# A minibinder against diguanylate cyclase

The binder covers a surface of diguanylate cyclase centred on a helical stretch, where a leucine and a tyrosine lie among charged and polar residues. Nearby loops and strands form the edges of the site. All structures and binding effects described here come from computation, and none has been measured.

Target sequence: MPRDIDALTQLYTAAYIEEDLADEMSRARRFGRDLGLLLLEPIIPDTLRLDMNYPVLKRLAQTCRHCTRQVDDGVRLANQILLVLPETSAEGIETIAGKIANSFEECTFTHSNTGQTFVGRFHDARVVFPNEIEDAHQLVDMLKAQLNQSKNASKG

Starting binder, 64 residues: GPAGEVSPATKRRMHAALRRHLKAPGYSAKRAMDAFRVQFNIPFQSEDDFRLWAQNLEDYAARQ

Modelled complex:
């Protein structure tokens, strides 16, 4: 059976969490290798979010595909993208996040109805899979919590 | 289009439809999402995607 693909982003759907992330976690644990996780959420002006959420997310997904390896997996989670990075250390995650940020900042988005523009930016959360977490959904929830903390810190 | 900018008139139609679902007895996010997928051709991935989108629509409407 082909894996479920999200029509907007061409990344995997949330079904990946149940079907594939657990396998990646098991493999990393079995072989004693790092599994990097990077959760991204585009930054969009509040007044433009309704119109711009999907086009911006689509472009971020394209940027992620260009900046990652063939073995890396991208997953769409509502307005977020989860990157699953086999054999990737904390330093490797930082490097990939920086590469994506630099590439995405080259994008300028225009809201056609108002003429407003903004540059491609995102909040992110980064973790190397902690072996004591056995449930894939628990791991994703931890990343979402860290992302929310990052968003709150940037508001100061 | 369904993955981009829509006219203010369409946004008003979408908001009116959303309010109709919210006021109906036994509101279900799943049923509302499925109806919006068909009526407005919006490719929601999940109920979470729909809830976020619906909140964005409510926020838009509040500014009008």

At the start, the binder's helix 3 runs across the target's Leu50 and Tyr54, while helix 1 reaches Leu50 and Asp51. The binder's N-terminal loop lies against the target's His111, Ser112 and Asn113, and the loop before helix 3 meets the target's Arg76 and Ala78. Each variant makes its replacements in the working design, the best binder so far, and is compared with it.

## The binder's loops and adjoining helices

The first variant combines Phe44Tyr and Gln45Tyr in the loop before helix 3. Phe44 only grazes the target's Tyr54, whereas Gln45 rests on the target's Arg76 and hydrogen-bonds to the backbone of Arg76 and Ala78. The variant is predicted to perform far worse than the working design. No reliable pose emerges. A rigid ring may be unable to reproduce glutamine's hydrogen bonds, though either replacement could be responsible.

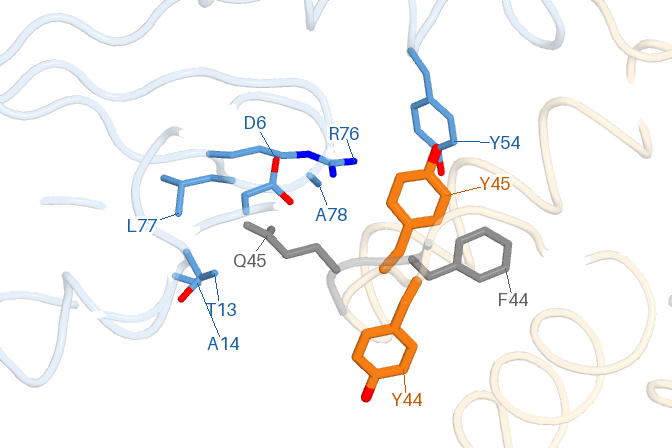
Gln45Tyr and Phe44Tyr laid onto the earlier pose near the target's Tyr54, Arg76 and Ala78, with old side chains gray, new ones orange and target residues blue. Each close-up shows one of several predicted models, with close polar atoms joined by dashes; only those that persist from model to model count as bonds in the text.

Glu5Arg reverses a charge in the N-terminal loop. Glu5 lies against the target's Asp51, His111 and Ser112, and hydrogen-bonds to Ser112 and to the backbone of Ser112 and Asn113. The replacement leaves a weaker predicted binder. Arg5 merely brushes the target's Ser112. Although glutamate sits close to the like charge of Asp51, its hydrogen bonds appear to be worth more than relief from that repulsion.

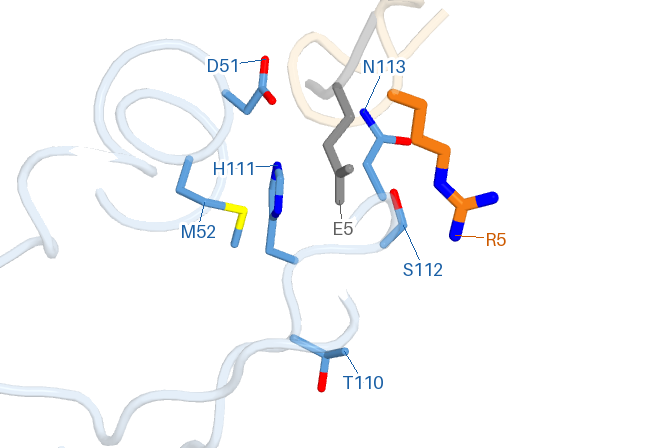
Glu5Arg beside the target's Asp51, His111, Ser112 and Asn113.

Glu5Lys alters the same hydrogen-bonding residue, together with Tyr60Arg in helix 3, where the tyrosine rests on the target's Leu50. In the model, the pair greatly destabilizes the complex. The binder's placement becomes uncertain. Lysine cannot accept hydrogen bonds as glutamate does, and arginine brings charge to a nonpolar contact, so both may contribute.

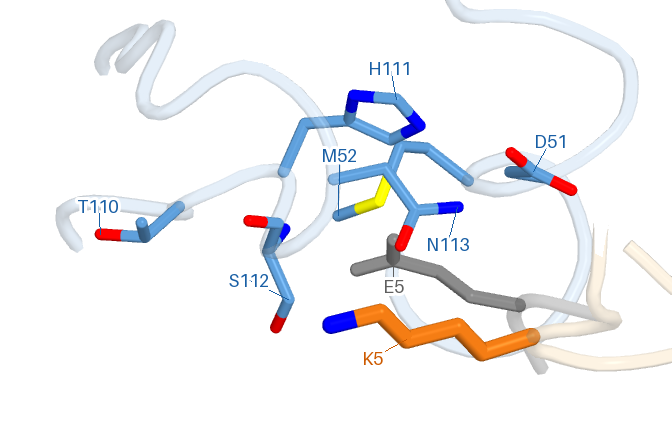
Glu5Lys laid onto the earlier pose, near the target's Asp51, Ser112 and Asn113.

Gln45Arg is paired with Arg63Asp. Gln45 holds the target's backbone at Arg76 and Ala78, and Arg63, at the end of helix 3, touches the target's Thr47. This variant performs far worse in the prediction, which yields no dependable pose. Like charges are a possible cause, since position 45 is close to the target's Arg76 and position 63 to its Asp46.

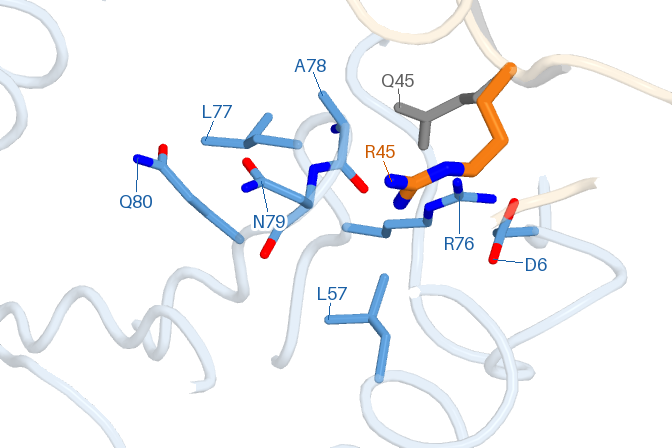
Gln45Arg laid onto the earlier pose, near the target's Asp6, Arg76 and Ala78.

Lys11Glu and Gln45Val change both sides of the interface. Lys11, in helix 1, lies on the target's Leu50 and forms a salt bridge with Asp51, while Gln45 makes its hydrogen bonds near the target's Arg76. The result is expected to be a much weaker binder, with no well-defined position on the target. Glutamate would turn the salt bridge into a repulsion, and valine has no polar side-chain group to stand in for glutamine's.

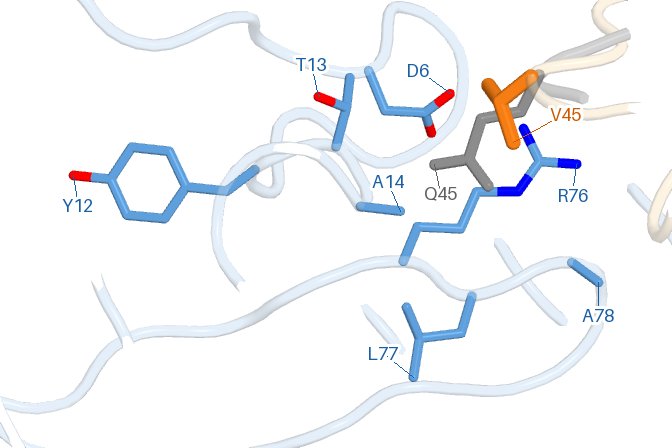
Gln45Val near the target's Asp6, Arg76 and Ala78.

## The target's helical patch and its border

Val6Ile in the N-terminal loop comes with Asn56Phe in helix 3. Val6 makes only glancing contact with the target's Asp51 and Asn113, and Asn56 sits against the target's Arg49 and Leu50. The pair is computed to stabilize the complex, and both replacements enter the working design.

Ile6 forms a backbone hydrogen bond with the target's Asp51, and Phe56 covers the target's Arg49, Leu50 and Asn53. Elsewhere, the binder's Glu5 settles against the target's Asn113, and Gln45 gains a hydrogen bond to the target's Asp6. An aromatic ring plausibly suits leucine and the aliphatic stem of arginine better than a small amide does, but the gain cannot be assigned to either replacement alone.

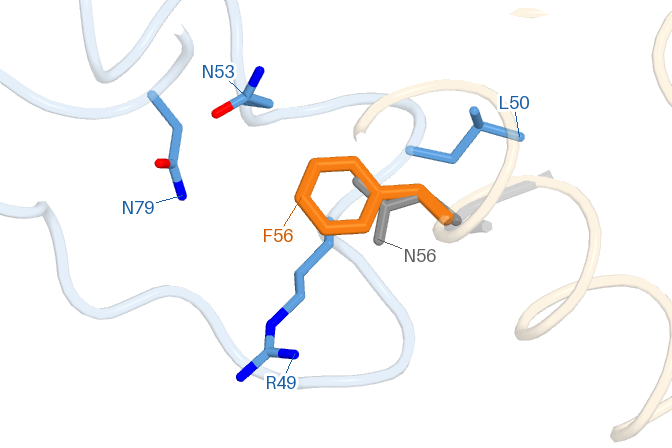
Asn56Phe beside the target's Arg49, Leu50 and Asn53.

Phe44Tyr returns with Gln45Met. Phe44 still skims the target's Tyr54, and Gln45 now bonds to the target's Asp6 while leaning on Arg76. Against the target, the variant is predicted to do far worse than the working design. Neither new residue keeps a consistent contact, although the binder's Ile6, Leu52 and Trp53 pick up contacts with the target's Leu50, Ala78 and Tyr54, respectively. Methionine is close to glutamine in size, so the missing amide may matter, as may the added hydroxyl at position 44.

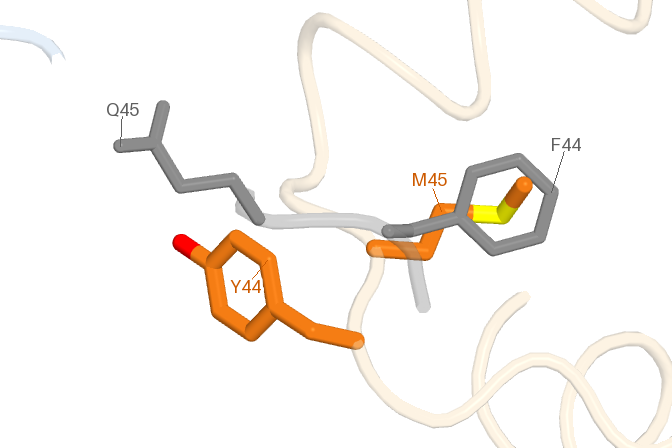
Gln45Met and Phe44Tyr, with the earlier binder laid onto the new pose.

Lys11Met and Phe56Ile replace two residues that touch the target's Leu50. Lys11 also pairs with the target's Asp51, and Phe56 spans Arg49 and Asn53. Together they leave a far weaker binder in the model, and no trustworthy pose is found. Methionine gives up the charge and isoleucine the broad ring, which suggests that being nonpolar is not enough in at least one of these places.

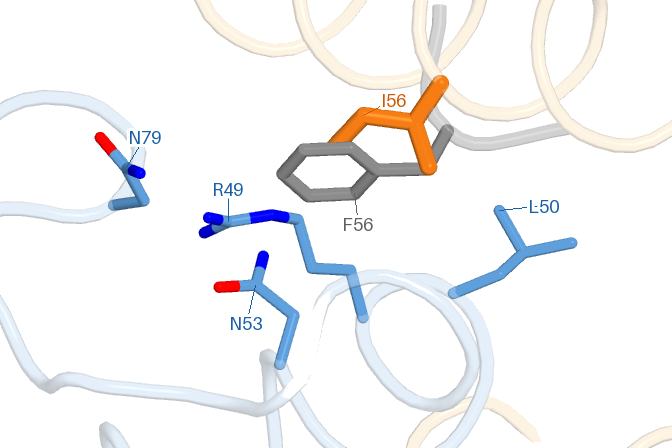
Phe56Ile near the target's Arg49, Leu50 and Asn53.

Lys11Trp alone replaces the lysine that contacts the target's Leu50 and Asp51. The predicted complex is strongly destabilized. Trp11 makes no lasting contact, and the binder's Gln45 loses its bond to the target's Asp6. New packing of the binder's Ile6 on the target's Leu50, and of Trp53 on the target's Tyr54, does not compensate. Lysine probably fits because its slim chain can lie along the leucine while its tip reaches the aspartate.

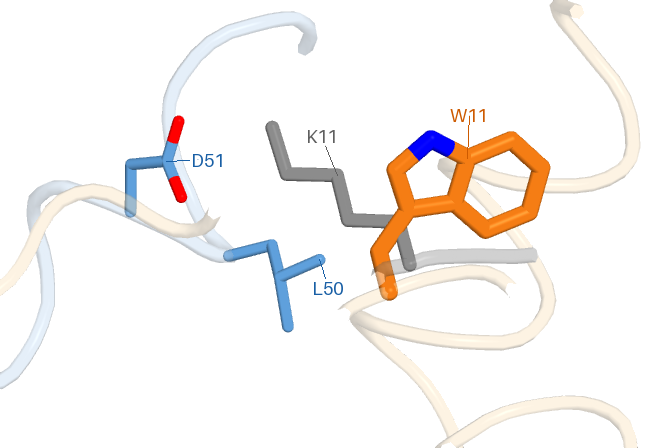
Lys11Trp with the target's Leu50 and Asp51.

## Around the target's Asp51 and Arg76

Glu5Asp is combined with Gln45Tyr. Glu5 hydrogen-bonds to the target's Ser112 and Asn113 and touches His111, while Gln45 contacts the target's Asp6 and Arg76. The modelled variant performs far worse than the working design. The shorter Asp5 keeps most of the network but loses the His111 contact and one hydrogen bond to Asn113. Tyr45 lies on the target's Ala7 and Leu8 in place of glutamine's partners. Either change could account for the decline.

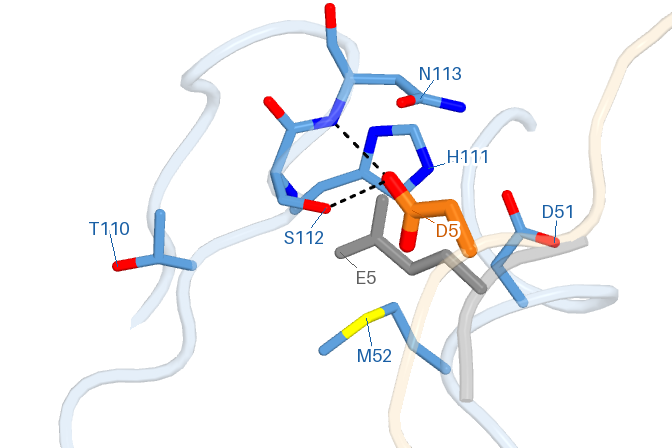
Glu5Asp beside the target's Asp51, His111, Ser112 and Asn113.

Lys11Arg and Gln45Lys alter the salt bridge to the target's Asp51 and the hydrogen bond to its Asp6. They leave a binder predicted to be much weaker, with no convincing pose. Arginine preserves the charge at position 11, so its bulkier tip or the new positive charge near the target's Arg76 may be the difficulty.

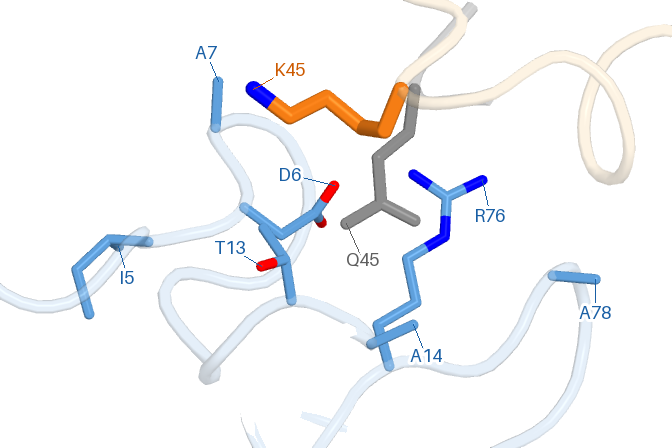
Gln45Lys near the target's Asp6, Ala7, Arg76 and Ala78.

Lys11Asn accompanies Asp48Phe in helix 3. Lys11 reaches the target's Leu50 and Asp51, whereas Asp48 hardly meets the target's Ala78. The calculation indicates a greatly destabilized complex and cannot place the binder with confidence. A short, neutral asparagine cannot form the salt bridge, and the effect of the phenylalanine remains unresolved.

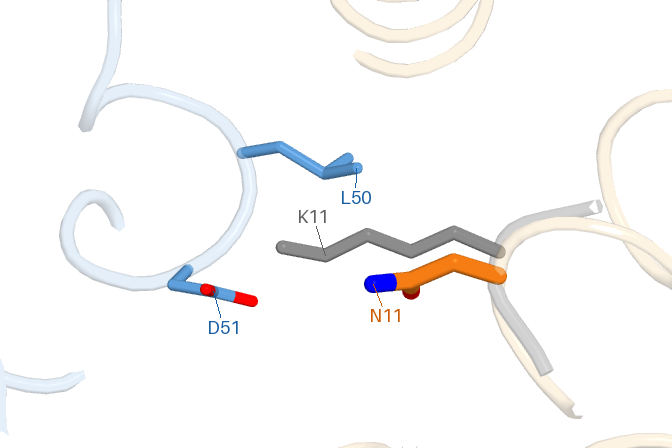
Lys11Asn laid onto the earlier pose, with the target's Leu50 and Asp51.

Glu5Gln neutralizes the residue bonded to the target's Ser112 and Asn113, while Phe56Arg replaces the ring over the target's Arg49, Leu50 and Asn53. Predicted performance falls far below that of the working design. Gln5 still hydrogen-bonds to the target's Ser112 and to the backbone of Thr110, Ser112 and Asn113. Arg56 keeps phenylalanine's neighbours but brings positive charge close to the target's Arg49, a plausible penalty that is not tested separately. Other contacts shift, with the binder's Asp49 no longer packing on the target's Tyr54 and Leu52 leaving the target's Asn79.

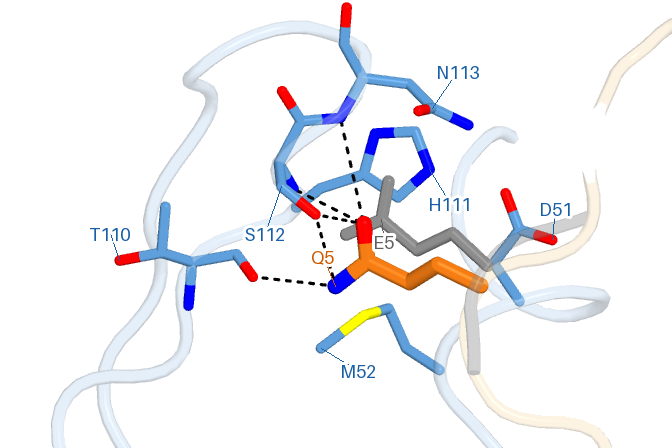
Glu5Gln beside the target's Thr110, His111, Ser112 and Asn113.

Ile42Val is made with Asp49Tyr. Loop residue Ile42 only grazes the target's Tyr54, whereas Asp49 in helix 3 packs against it, hydrogen-bonds to it and forms a salt bridge with the target's Arg76. The expected result is a far weaker binder. No reliable pose is obtained. Losing the carboxylate that links two target residues seems the likelier cause, although Ile42Val may contribute.

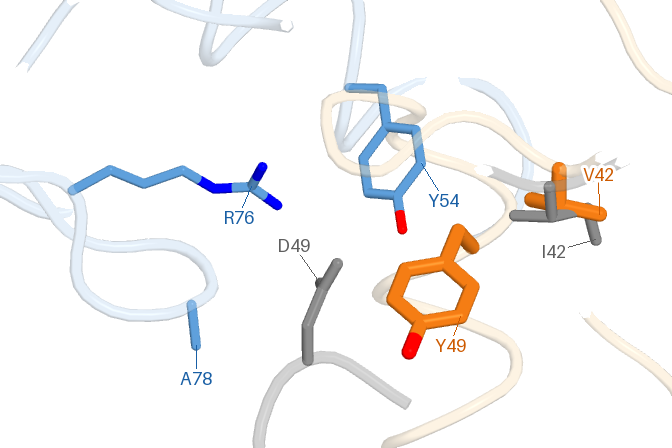
Asp49Tyr and Ile42Val laid onto the earlier pose, near the target's Tyr54, Arg76 and Ala78.

## Helix 3 and the flanking loops

Arg63Ser shortens the residue that rests on the target's Thr47. The predicted stability of the complex is about unchanged, and the working design keeps arginine. Ser63 retains only a faint contact with Thr47, suggesting that packing at this end of the helix contributes little.

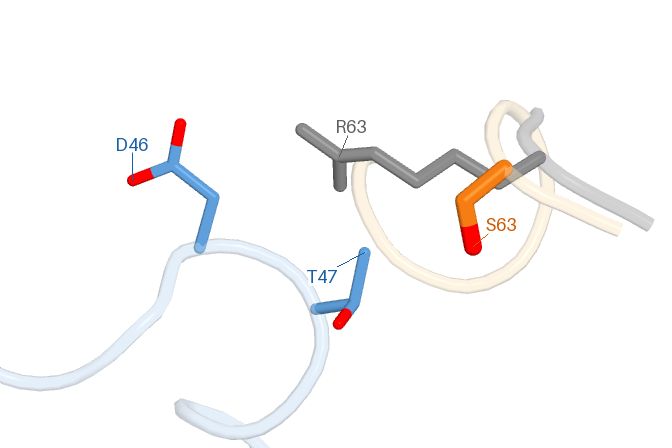
Arg63Ser near the target's Asp46 and Thr47.

Gln45Arg on its own replaces the amide that bonds to the target's Asp6 and lies against Arg76. The variant is computed to perform far worse than the working design. Arg45 just brushes the target's Ile5, Asp6, Ala7 and Arg76, forming no salt bridge with the aspartate. The binder's Pro2 gains packing on the target's Tyr54 as Asp49 loses it. Taken with the paired variants, this suggests that the site suits the size and neutral polarity of glutamine.

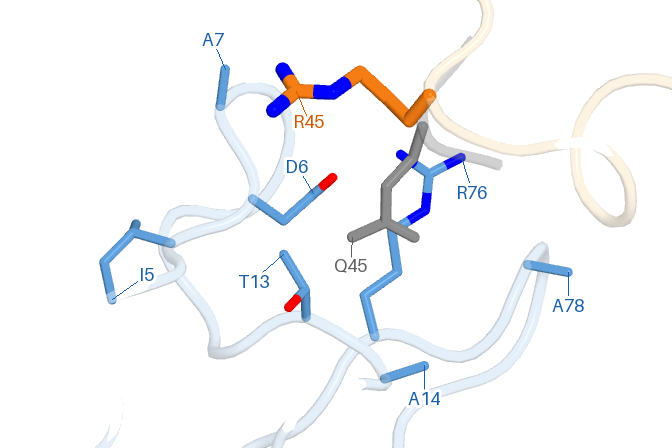
Gln45Arg near the target's Ile5, Asp6, Ala7 and Arg76.

Leu52Val trims a helix 3 residue that packs against the target's Asn79. It leaves a stronger predicted binder and joins the working design. Val52 keeps the Asn79 contact, the binder's Trp53 gains packing on the target's Tyr54, and Gln45 comes away from the target's Arg76. The smaller side chain may let the helix settle more closely, though the contacts do not establish this.

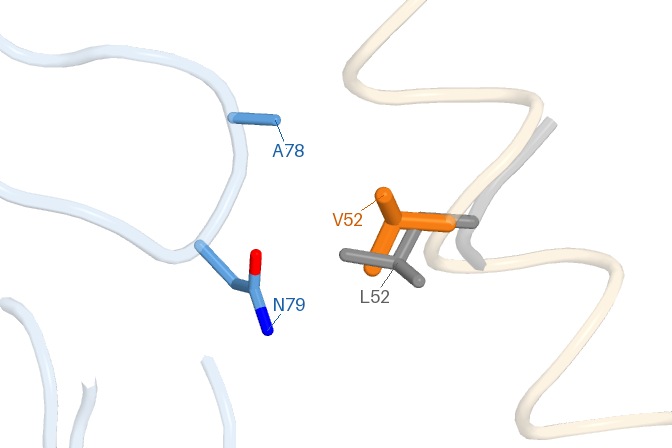
Leu52Val beside the target's Ala78 and Asn79.

Glu5Ser is paired with Val52Trp. Glu5 now hydrogen-bonds to the target's His111 as well as Ser112 and Asn113, and Val52 touches the target's Asn79. The pair strongly destabilizes the modelled complex. Ser5 keeps the His111 bond and touches Asn113 but loses the rest of the network, while Trp52 finds no partner beyond Asn79. Short reach at position 5 and excess bulk at position 52 are both possible causes.

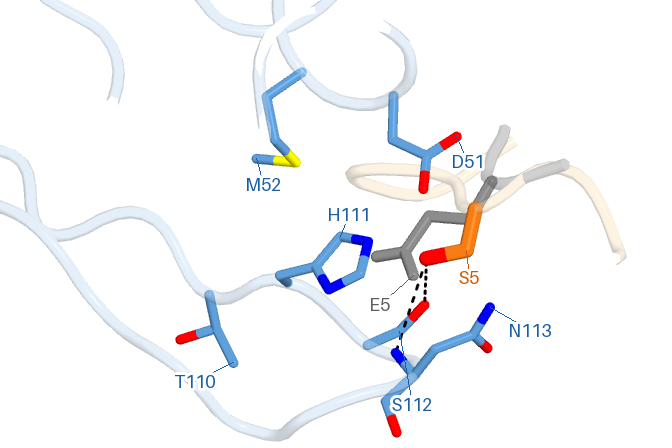
Glu5Ser near the target's His111, Ser112 and Asn113.

## What the target wants from a binder

The best design overall carries Val6Ile, Leu52Val and Asn56Phe. It is predicted to bind far better than the starting design, and its interface is modelled with confidence.

Final binder: GPAGEISPATKRRMHAALRRHLKAPGYSAKRAMDAFRVQFNIPFQSEDDFRVWAQFLEDYAARQ

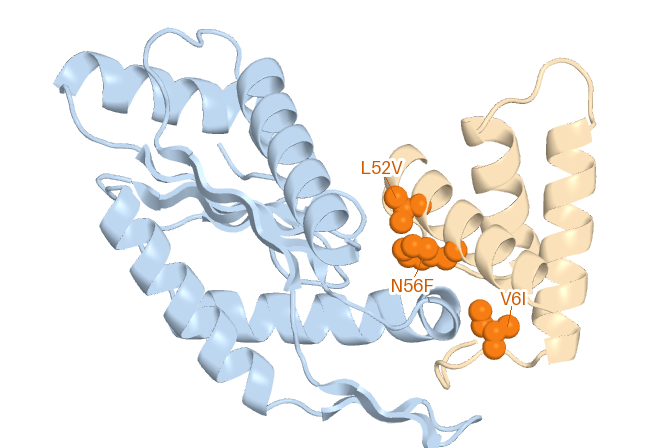
The final complex, with the target pale blue, the binder pale orange and side chains that differ from the start as orange spheres.

The predictions favor nonpolar cover over the target's Leu50, supplied by the binder's Trp53, Phe56 and Leu57, with Trp53 also reaching the target's Tyr54. A compact valine is preferred at binder position 52, beside the target's Asn79. Ile6 contributes a backbone hydrogen bond with the target's Asp51, though its benefit is seen only together with Phe56.

Around this core, the predictions favor specific polar side chains: glutamate at binder position 5 for the target's His111, Ser112 and Asn113, lysine at 11 for Asp51, glutamine at 45 beside Asp6, and aspartate at 49 for Tyr54 and Arg76. Position 63 appears more tolerant, since serine does about as well when tested, although Arg63 forms a salt bridge with the target's Asp46 in the final model.

The clearest things to avoid, each predicted to weaken binding on its own, are arginine at binder position 5 or 45 and tryptophan at 11. Paired replacements also caution against positive charge at 56, bulk at 52 and loss of the carboxylate at 49.